# Tuning a nanobody against a RelE/ParE toxin

A lone phenylalanine is the only aromatic residue at this binding site on a type II RelE/ParE family toxin from *Maricaulis*. Around it lies a mostly helical surface of leucines and valines, dotted with acidic side chains.

Target: MSRPLVQQKAADADLLAAVDYYVLEAGEPVALRFVEAFGAACNHIAEWPETGSSRFGADLGLPGLRHWRIEGFPYAVFYIAHADQIDIWRVLHLGSDIPAWMIDP

Starting nanobody: QVQLQESGGGLVQAGGSLRLSCAASGTISNILIMGWYRQAPGKEREFVATILRGGGTNYADSVKGRFTISRDNAKNTVYLQMNSLKPEDTAVYYCAVRLLSRLWEDYWGQGTQVTVSS

Co-folded model of the target and the binder:
């Protein structure tokens, strides 16, 4: 039985900004595909939480931090899997300064 | 949890109009996407229209120009104004939403019957 996903408020803000960006720059159909791809990434994380990259965890002092790329978009879902739930921490553009964004939730 | 209540369905003559409503209630945060889908007997559920929180809309080709989706964010309610109805529009119409905090889940209403007689 997969653990529940719990989305943090910082991830809410990240998602709204990304959706607004795609609506403005590419239109509603692309923004909707982004939402679908995000949902698919979350479903993957819920089933296979160990498959995400742990590249940033040690550097940020966040043991267990992993991320999974949103297919077709330059964004990733950053998460930590706990025993009883999986916390979705951020949704960040992979070209951004990941350490800087993770410090100021 | 989120509860969705559709209303406004019924029987109407071809060429007529109906307005569907769907109110969301319960433990609700930001609703990013609200939409309408339909399922005719013997067919798969198909997309009708969606509206984003900022007002951007998307329509199935079969309803474009005849149906208009709108939302009242203060009431967490989505509407579907259906004009120039055809017998082919006969279906159970379902409301669906996605919350910003849970975009991997869809919440669905129980559906409302729309019947267009020739």
């Amino acid at each position: 039985m997969s653990r529940p996903l719990v989305q943090q408020k910082a991830a809410d803000a990240d998602l709204l900004a990304a959706v607004d960006y795609y609506v403005l720059e590419a239109g509603e159909p692309v923004a909707l595909r982004f939402v679908e791809a995000f949902g698919a990434a979350c479903n993957h994380i819920a089933e296979w939480p160990e498959t995400g990259s742990s590249r940033f965890g040690a550097d940020l002092g966040l043991p267990g931090l992993r991320h999974w790329r949103i297919e077709g978009f330059p964004y990733a879902v950053f998460y930590i899997a706990h025993a009883d739930q999986i916390d979705i921490w951020r949704v960040l553009h992979l070209g951004s300064d990941i350490p800087a964004w993770m410090i100021d939730p | 949890q989120v509860q969705l209540q559709e209303s406004g369905g019924g029987l109407v003559q071809a060429g007529g109009s109906l307005r569907l409503s769907c109110a969301a209630s319960g433990t609700i945060s930001n609703i990013l996407i609200m939409g309408w889908y339909r399922q005719a007997p013997g067919k798969e559920r198909e997309f009708v229209a969606t509206i984003l929180r900022g007002g951007g809309t998307n329509y199935a080709d079969s309803v474009k120009g005849r149906f208009t989706i709108s939302r009242d964010n203060a009431k967490n309610t989505v509407y579907l104004q259906m004009n120039s109805l055809k017998p082919e529009d006969t279906a159970v119409y379902y409301c669906a939403v996605r919350l910003l905090s849970r975009l991997w889940e869809d919440y669905w209403g129980q559906g409302t019957q729309v019947t267009v007689s020739s």

All structures and binding outcomes here are computed, not measured. Numbering runs sequentially along each chain, with no antibody scheme. Each round mutates the best design so far and is compared with it.

## Leu32 to Phe, Arg98 to Gln

My read on this pair: probably a large loss in affinity. The binder's Leu32, in CDR1, rests against target Val19, while Arg98, in CDR3, forms a salt bridge with target Glu36. Phenylalanine adds bulk and glutamine removes the charge. The variant has no reliable pose, and either mutation could be responsible.

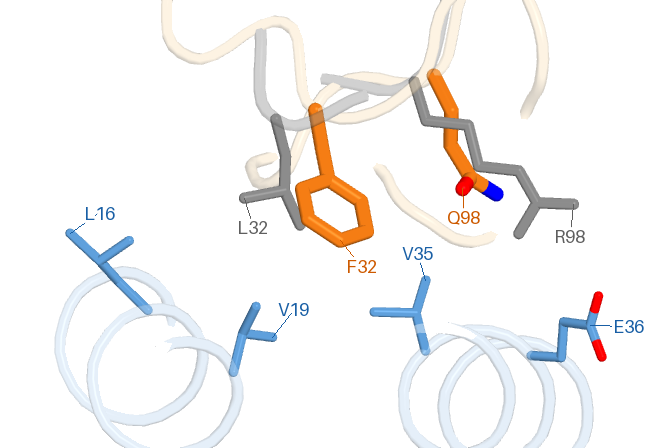
Leu32 to Phe and Arg98 to Gln near Val19 and Glu36, with old side chains gray, new ones orange and target residues blue. Each close-up shows one of several predicted models, with close polar atoms joined by dashes; the discussion ignores those that don't recur across predictions.

## Thr50 to Ile, Leu52 to Asn, Leu100 to Asn

The computed call on this trio is strongly unfavorable. The binder docks differently, with Ile50 against target Val23 and Glu28. Asn52 trades the leucine's packing on target Glu28 and Leu32 for Val19 and a hydrogen bond to Asp20. Asn100 hydrogen-bonds to Gln7, as the leucine's backbone did, but loses the packing on Asp12.

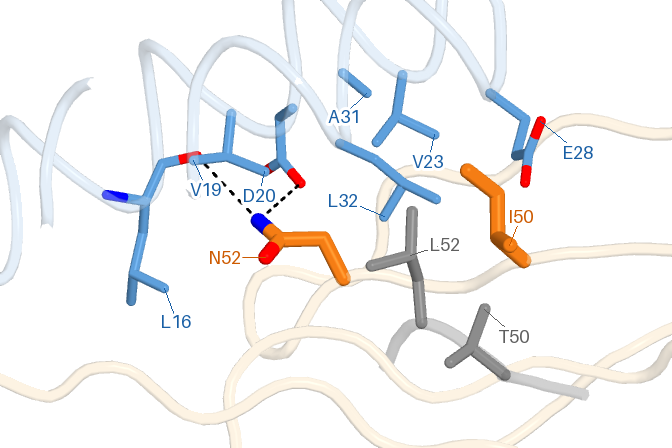
Leu52 to Asn and Thr50 to Ile beside target Val19, Asp20, Val23 and Glu28.

## Gly56 to Leu, Leu100 to Met, Leu103 to Phe

In this model, these mutations leave the binder far worse at binding. Gly56 only grazes target Glu28, but Leu100 holds Gln7 and Asp12, and Leu103 nestles against Leu15, Val35 and Phe38, the lone aromatic. With all three changed, no dependable pose emerges.

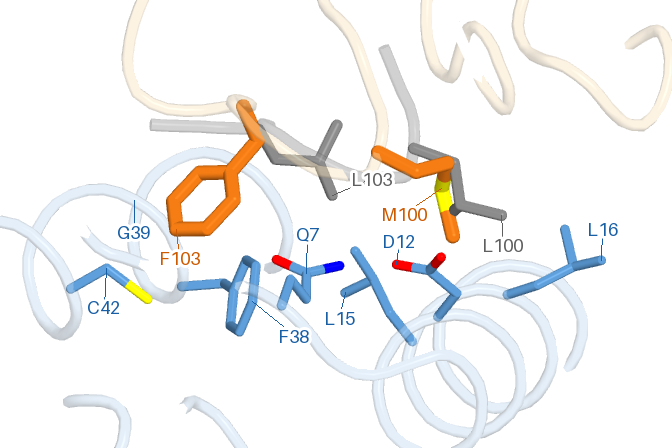
Leu100 to Met and Leu103 to Phe near target Gln7, Asp12, Leu15 and Phe38.

## Ile33 to Leu, Gly56 to Ser, Asn58 to Leu

For this set, predicted binding is higher. Leu33 keeps the isoleucine's contact with target Leu32 but gives up Val35. In CDR2, Ser56 now packs against Glu28, and Leu58 brushes Glu28, Pro29 and Leu32, where asparagine only skimmed the last. Fuller coverage of this patch may explain the gain. All three carry forward.

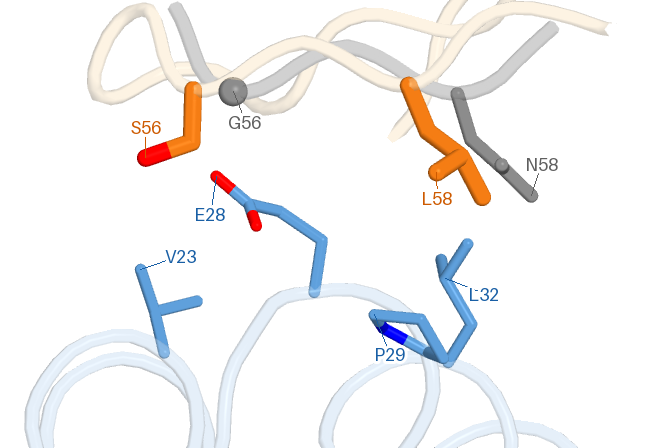
Asn58 to Leu and Gly56 to Ser beside target Glu28, Pro29 and Leu32.

## Trp104 to Tyr

With this mutation, modelled binding worsens sharply. The tryptophan spans target Leu5, Gln7, Phe38, Gly39, Cys42 and Ile88, bridging helix and strands. Tyrosine yields no trustworthy pose, probably because its smaller, more polar ring cannot fill that hollow.

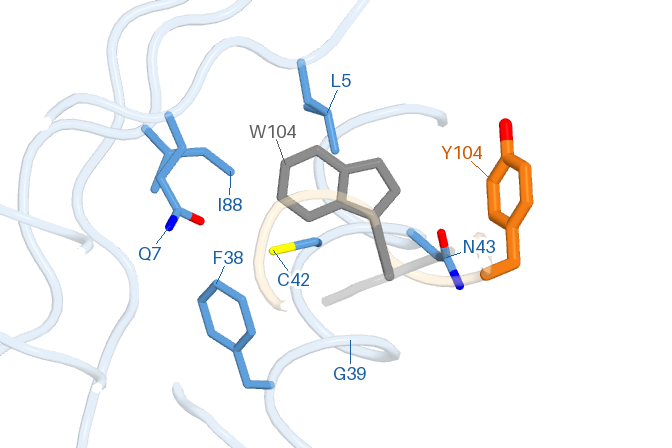
Trp104 to Tyr, laid onto the earlier pose, among target Leu5, Phe38, Cys42 and Ile88.

## Arg98 to Leu

I read this one as a steep drop in predicted affinity. Leucine cannot replace the salt bridge to target Glu36, and the model cannot place the binder reliably. Together with the earlier glutamine variant, this suggests the position needs a positive charge.

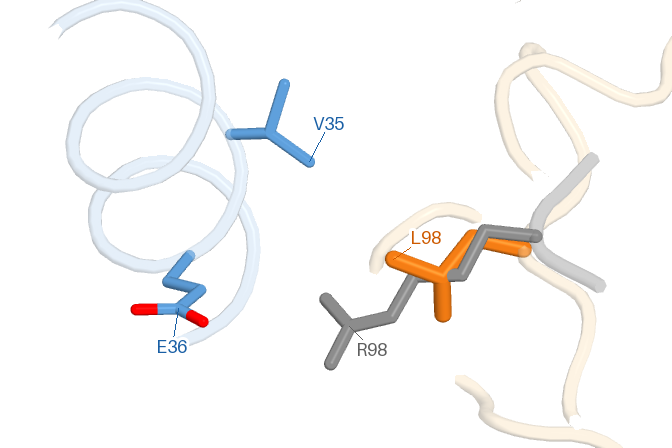
Arg98 to Leu beside target Val35 and Glu36.

## Leu103 to Phe

Evaluated alone, this mutation is predicted to be very unfavorable. Leucine fits against target Leu15, Val35 and Phe38, whereas phenylalanine gives no settled pose. Both are hydrophobic, so shape is the likely problem.

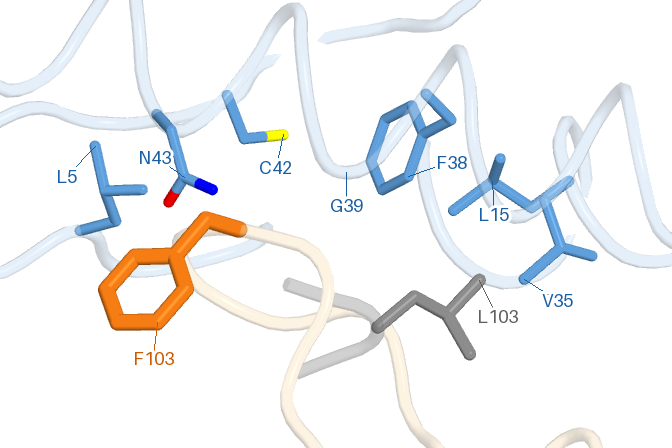
Leu103 to Phe, laid onto the earlier pose, near target Leu15, Val35 and Phe38.

## Gly54 to Asn, Arg98 to Lys

This pair appears to make a better binder in the model. Lysine keeps the salt bridge to target Glu36 and adds packing on Val35. Asn54 lightly touches Asp20 and Val23, where glycine had no steady contact. Elsewhere, binder Leu32 gains Val35 and Leu100 gains Leu15, while Trp104 loses Phe38. Both mutations stay, though their contributions cannot be separated.

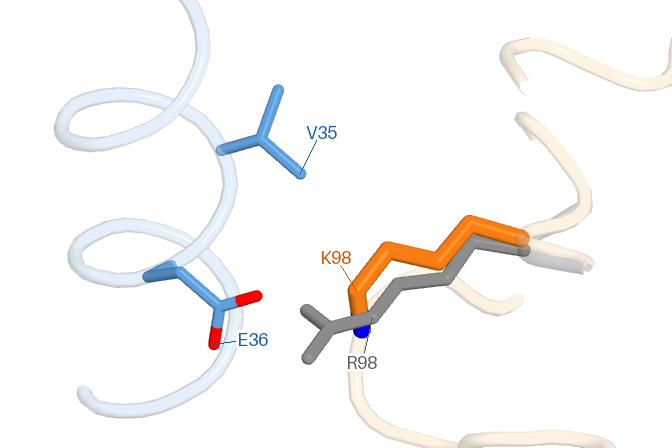
Arg98 to Lys beside target Val35 and Glu36.

## Leu32 to His

For this mutation, expected binding is much lower. The binder's leucine now lies against target Val35, and histidine leaves no convincing pose. A polar ring is probably a poor partner for this greasy patch.

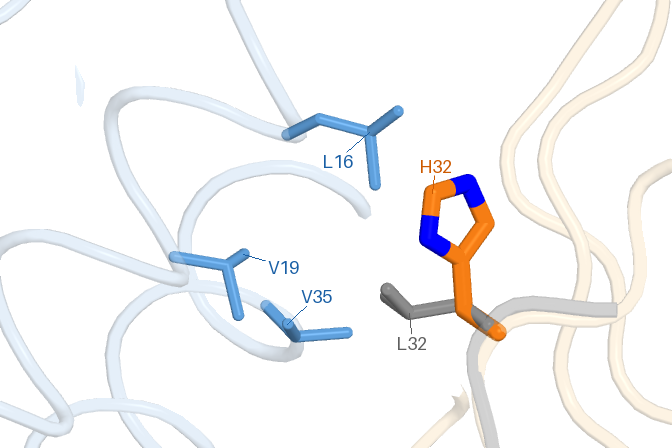
Binder Leu32 to His, laid onto the earlier pose, near target Leu16, Val19 and Val35.

## Arg53 to Leu

Here, predicted binding improves. Arginine packs against target Leu16, yet leucine only grazes it, so the direct contact does not explain the gain. The benefit may be indirect: neighboring Asn54 gains a hydrogen bond to Asp20, although the recently acquired contacts of binder Leu32 and Leu100 disappear. Leu53 is kept.

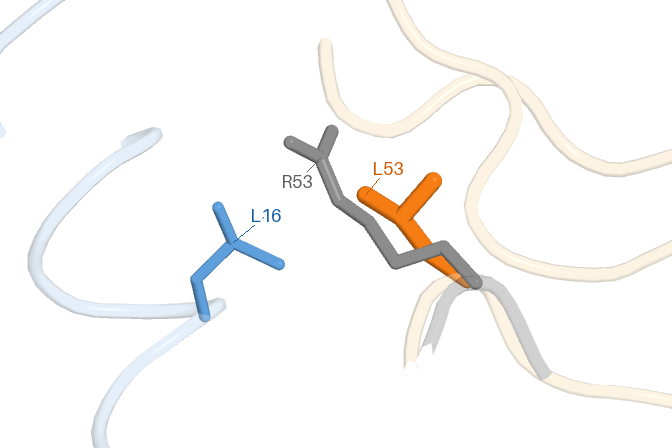
Arg53 to Leu beside target Leu16.

## Leu32 to Phe, Leu52 to Ile, Leu103 to Tyr

My read is a probable large loss in affinity. The pose changes, with Phe32 leaving target Val19 for Leu15, Val35 and Phe38, the patch Leu103 held. Tyr103 ends up against Ser2, Asn43 and Ala46, hydrogen-bonding to Glu47, and Ile52 firms up a light contact with Val19. Once more, a ring at 103 accompanies the loss of the original fit.

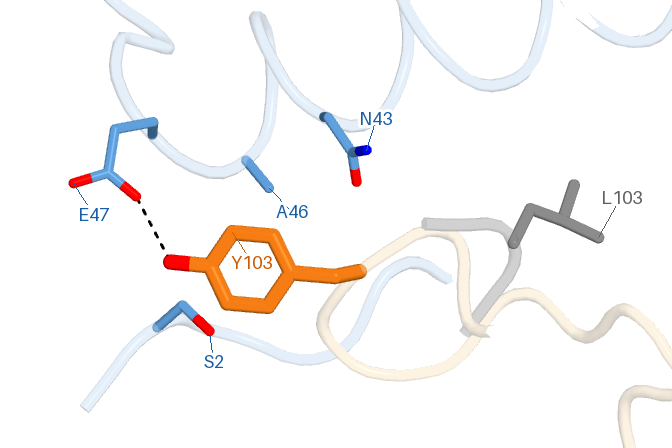
Leu103 to Tyr, with the old binder laid onto the new pose, near target Ser2, Asn43, Ala46 and Glu47.

## Asn54 to Gly, Ser56 to Thr, Ser101 to Arg

The model judges this combination strongly unfavorable. Arg101 turns light contacts with target Gln7 and Asp12 into packing and a salt bridge to Asp12, and Thr56 adds Val23 to Glu28. But Gly54 forfeits the Asp20 hydrogen bond, and among other shifts, Trp104 loses Gln7. A new salt bridge does not guarantee a better design.

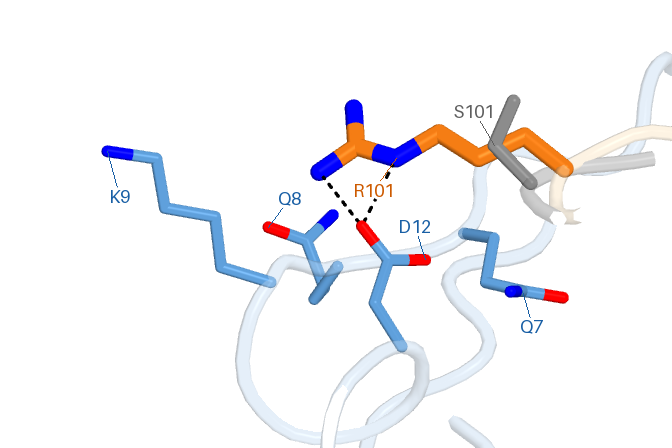
Ser101 to Arg near target Gln7, Lys9 and Asp12.

## Thr57 to Asn

In the model, this leaves the binder about as good as before. Both side chains only skim target Glu28, so there is probably little to gain or lose. Thr57 stays.

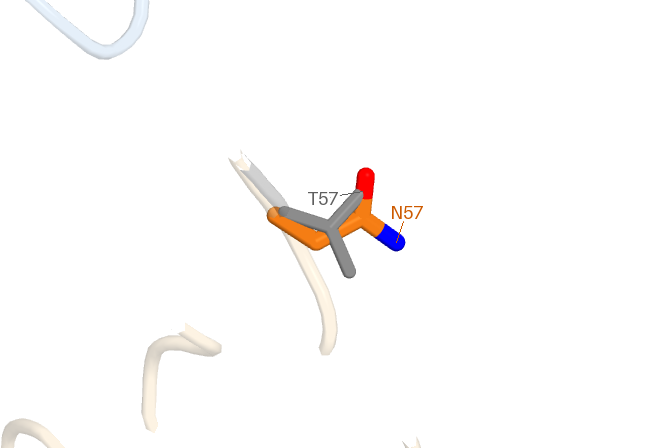
Thr57 to Asn, with no target residue close enough to draw.

## Asn54 to Met, Thr57 to Ala, Ser101 to Asn

For these three, predicted binding is steady. Met54 replaces the hydrogen bond to target Asp20 with packing on Val19 and Asp20, while Ser56 gains a hydrogen bond to Glu28. Positions 57 and 101 remain marginal. The Asp20 bond thus looks replaceable, but none of these mutations is kept.

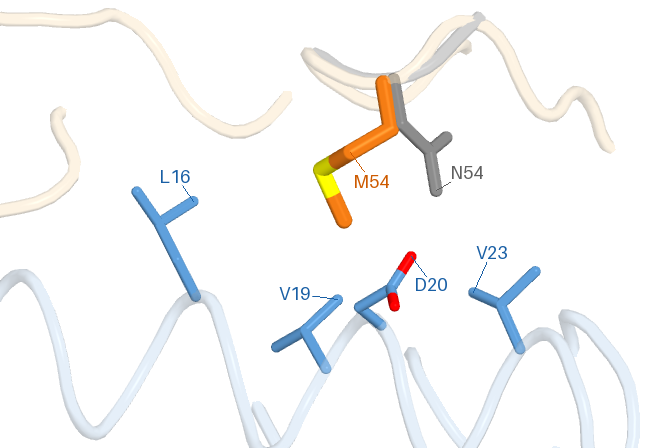
Asn54 to Met beside target Val19, Asp20 and Val23.

## Ser56 to Thr, Thr57 to Leu, Ser101 to Val

With this trio, computed binding worsens greatly, and no reliable pose remains. Ser56 packs on target Glu28, while the other two positions are peripheral. Both variants carrying Thr56 fare badly, which casts suspicion on branching there, but neither isolates it.

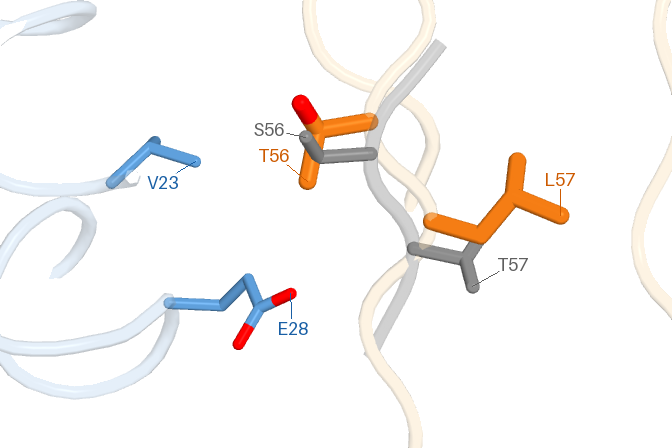
Ser56 to Thr and Thr57 to Leu near target Val23 and Glu28.

## Leu58 to Ala

This probably costs affinity. Leucine by now packs on target Pro29 and Leu32. Alanine instead touches Glu28 and hydrogen-bonds to it through the backbone, while Ser56 loses its packing there. The new contacts apparently cannot make up for the lost hydrophobic cover.

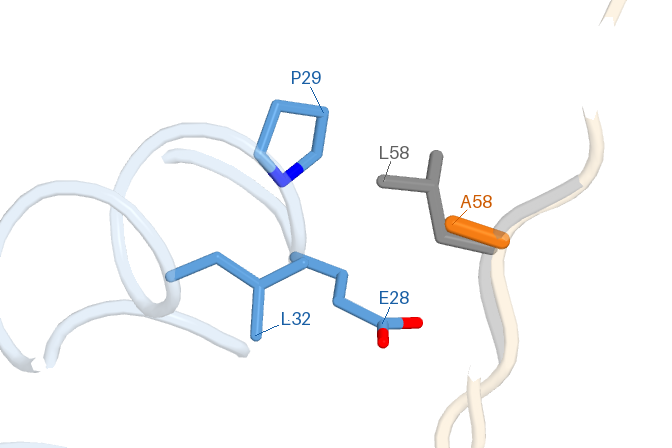
Leu58 to Ala beside target Glu28, Pro29 and Leu32.

## What this target wants

The best design overall comes from the Arg53 to Leu round and is predicted to bind far better than the start, with a confidently modelled interface. It carries Leu33, Leu53, Asn54, Ser56, Leu58 and Lys98.

Final nanobody: QVQLQESGGGLVQAGGSLRLSCAASGTISNILLMGWYRQAPGKEREFVATILLNGSTLYADSVKGRFTISRDNAKNTVYLQMNSLKPEDTAVYYCAVKLLSRLWEDYWGQGTQVTVSS

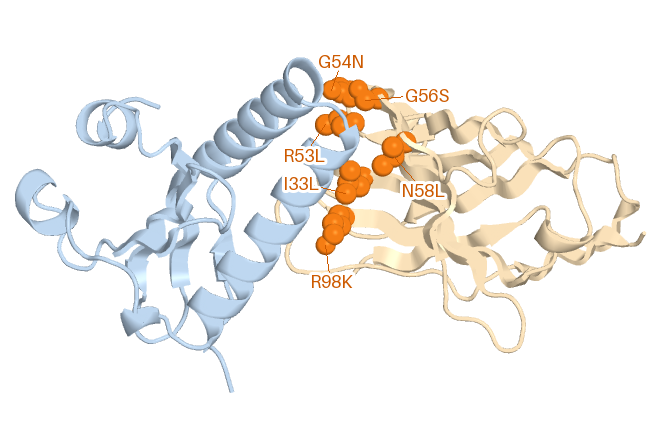
The final complex, with the target pale blue, the binder pale orange and mutated side chains as orange spheres.

The predictions favor a hydrophobic CDR3 anchor: Trp104 in the hollow by target Leu5, Cys42 and Ile88, and Leu103 against Leu15, Val35 and Phe38. Binder Leu100 supports it with packing and a backbone hydrogen bond to target Gln7. Position 98 appears to need a positive side chain near target Glu36, although the final model shows Lys98 packing on Val35 without a steady salt bridge.

In CDR1, the predictions favor aliphatic side chains at 32 and 33, facing target Val19 and Leu32. In CDR2, they favor leucine at 53, leucine over target Pro29 and Leu32 at 58, and a small serine beside Glu28 at 56. Position 54 accepts asparagine or methionine near target Asp20.

The changes to avoid, by these predictions, are rings at binder positions 32 and 103, shrinking Trp104 or Leu58, and removing the charge at 98.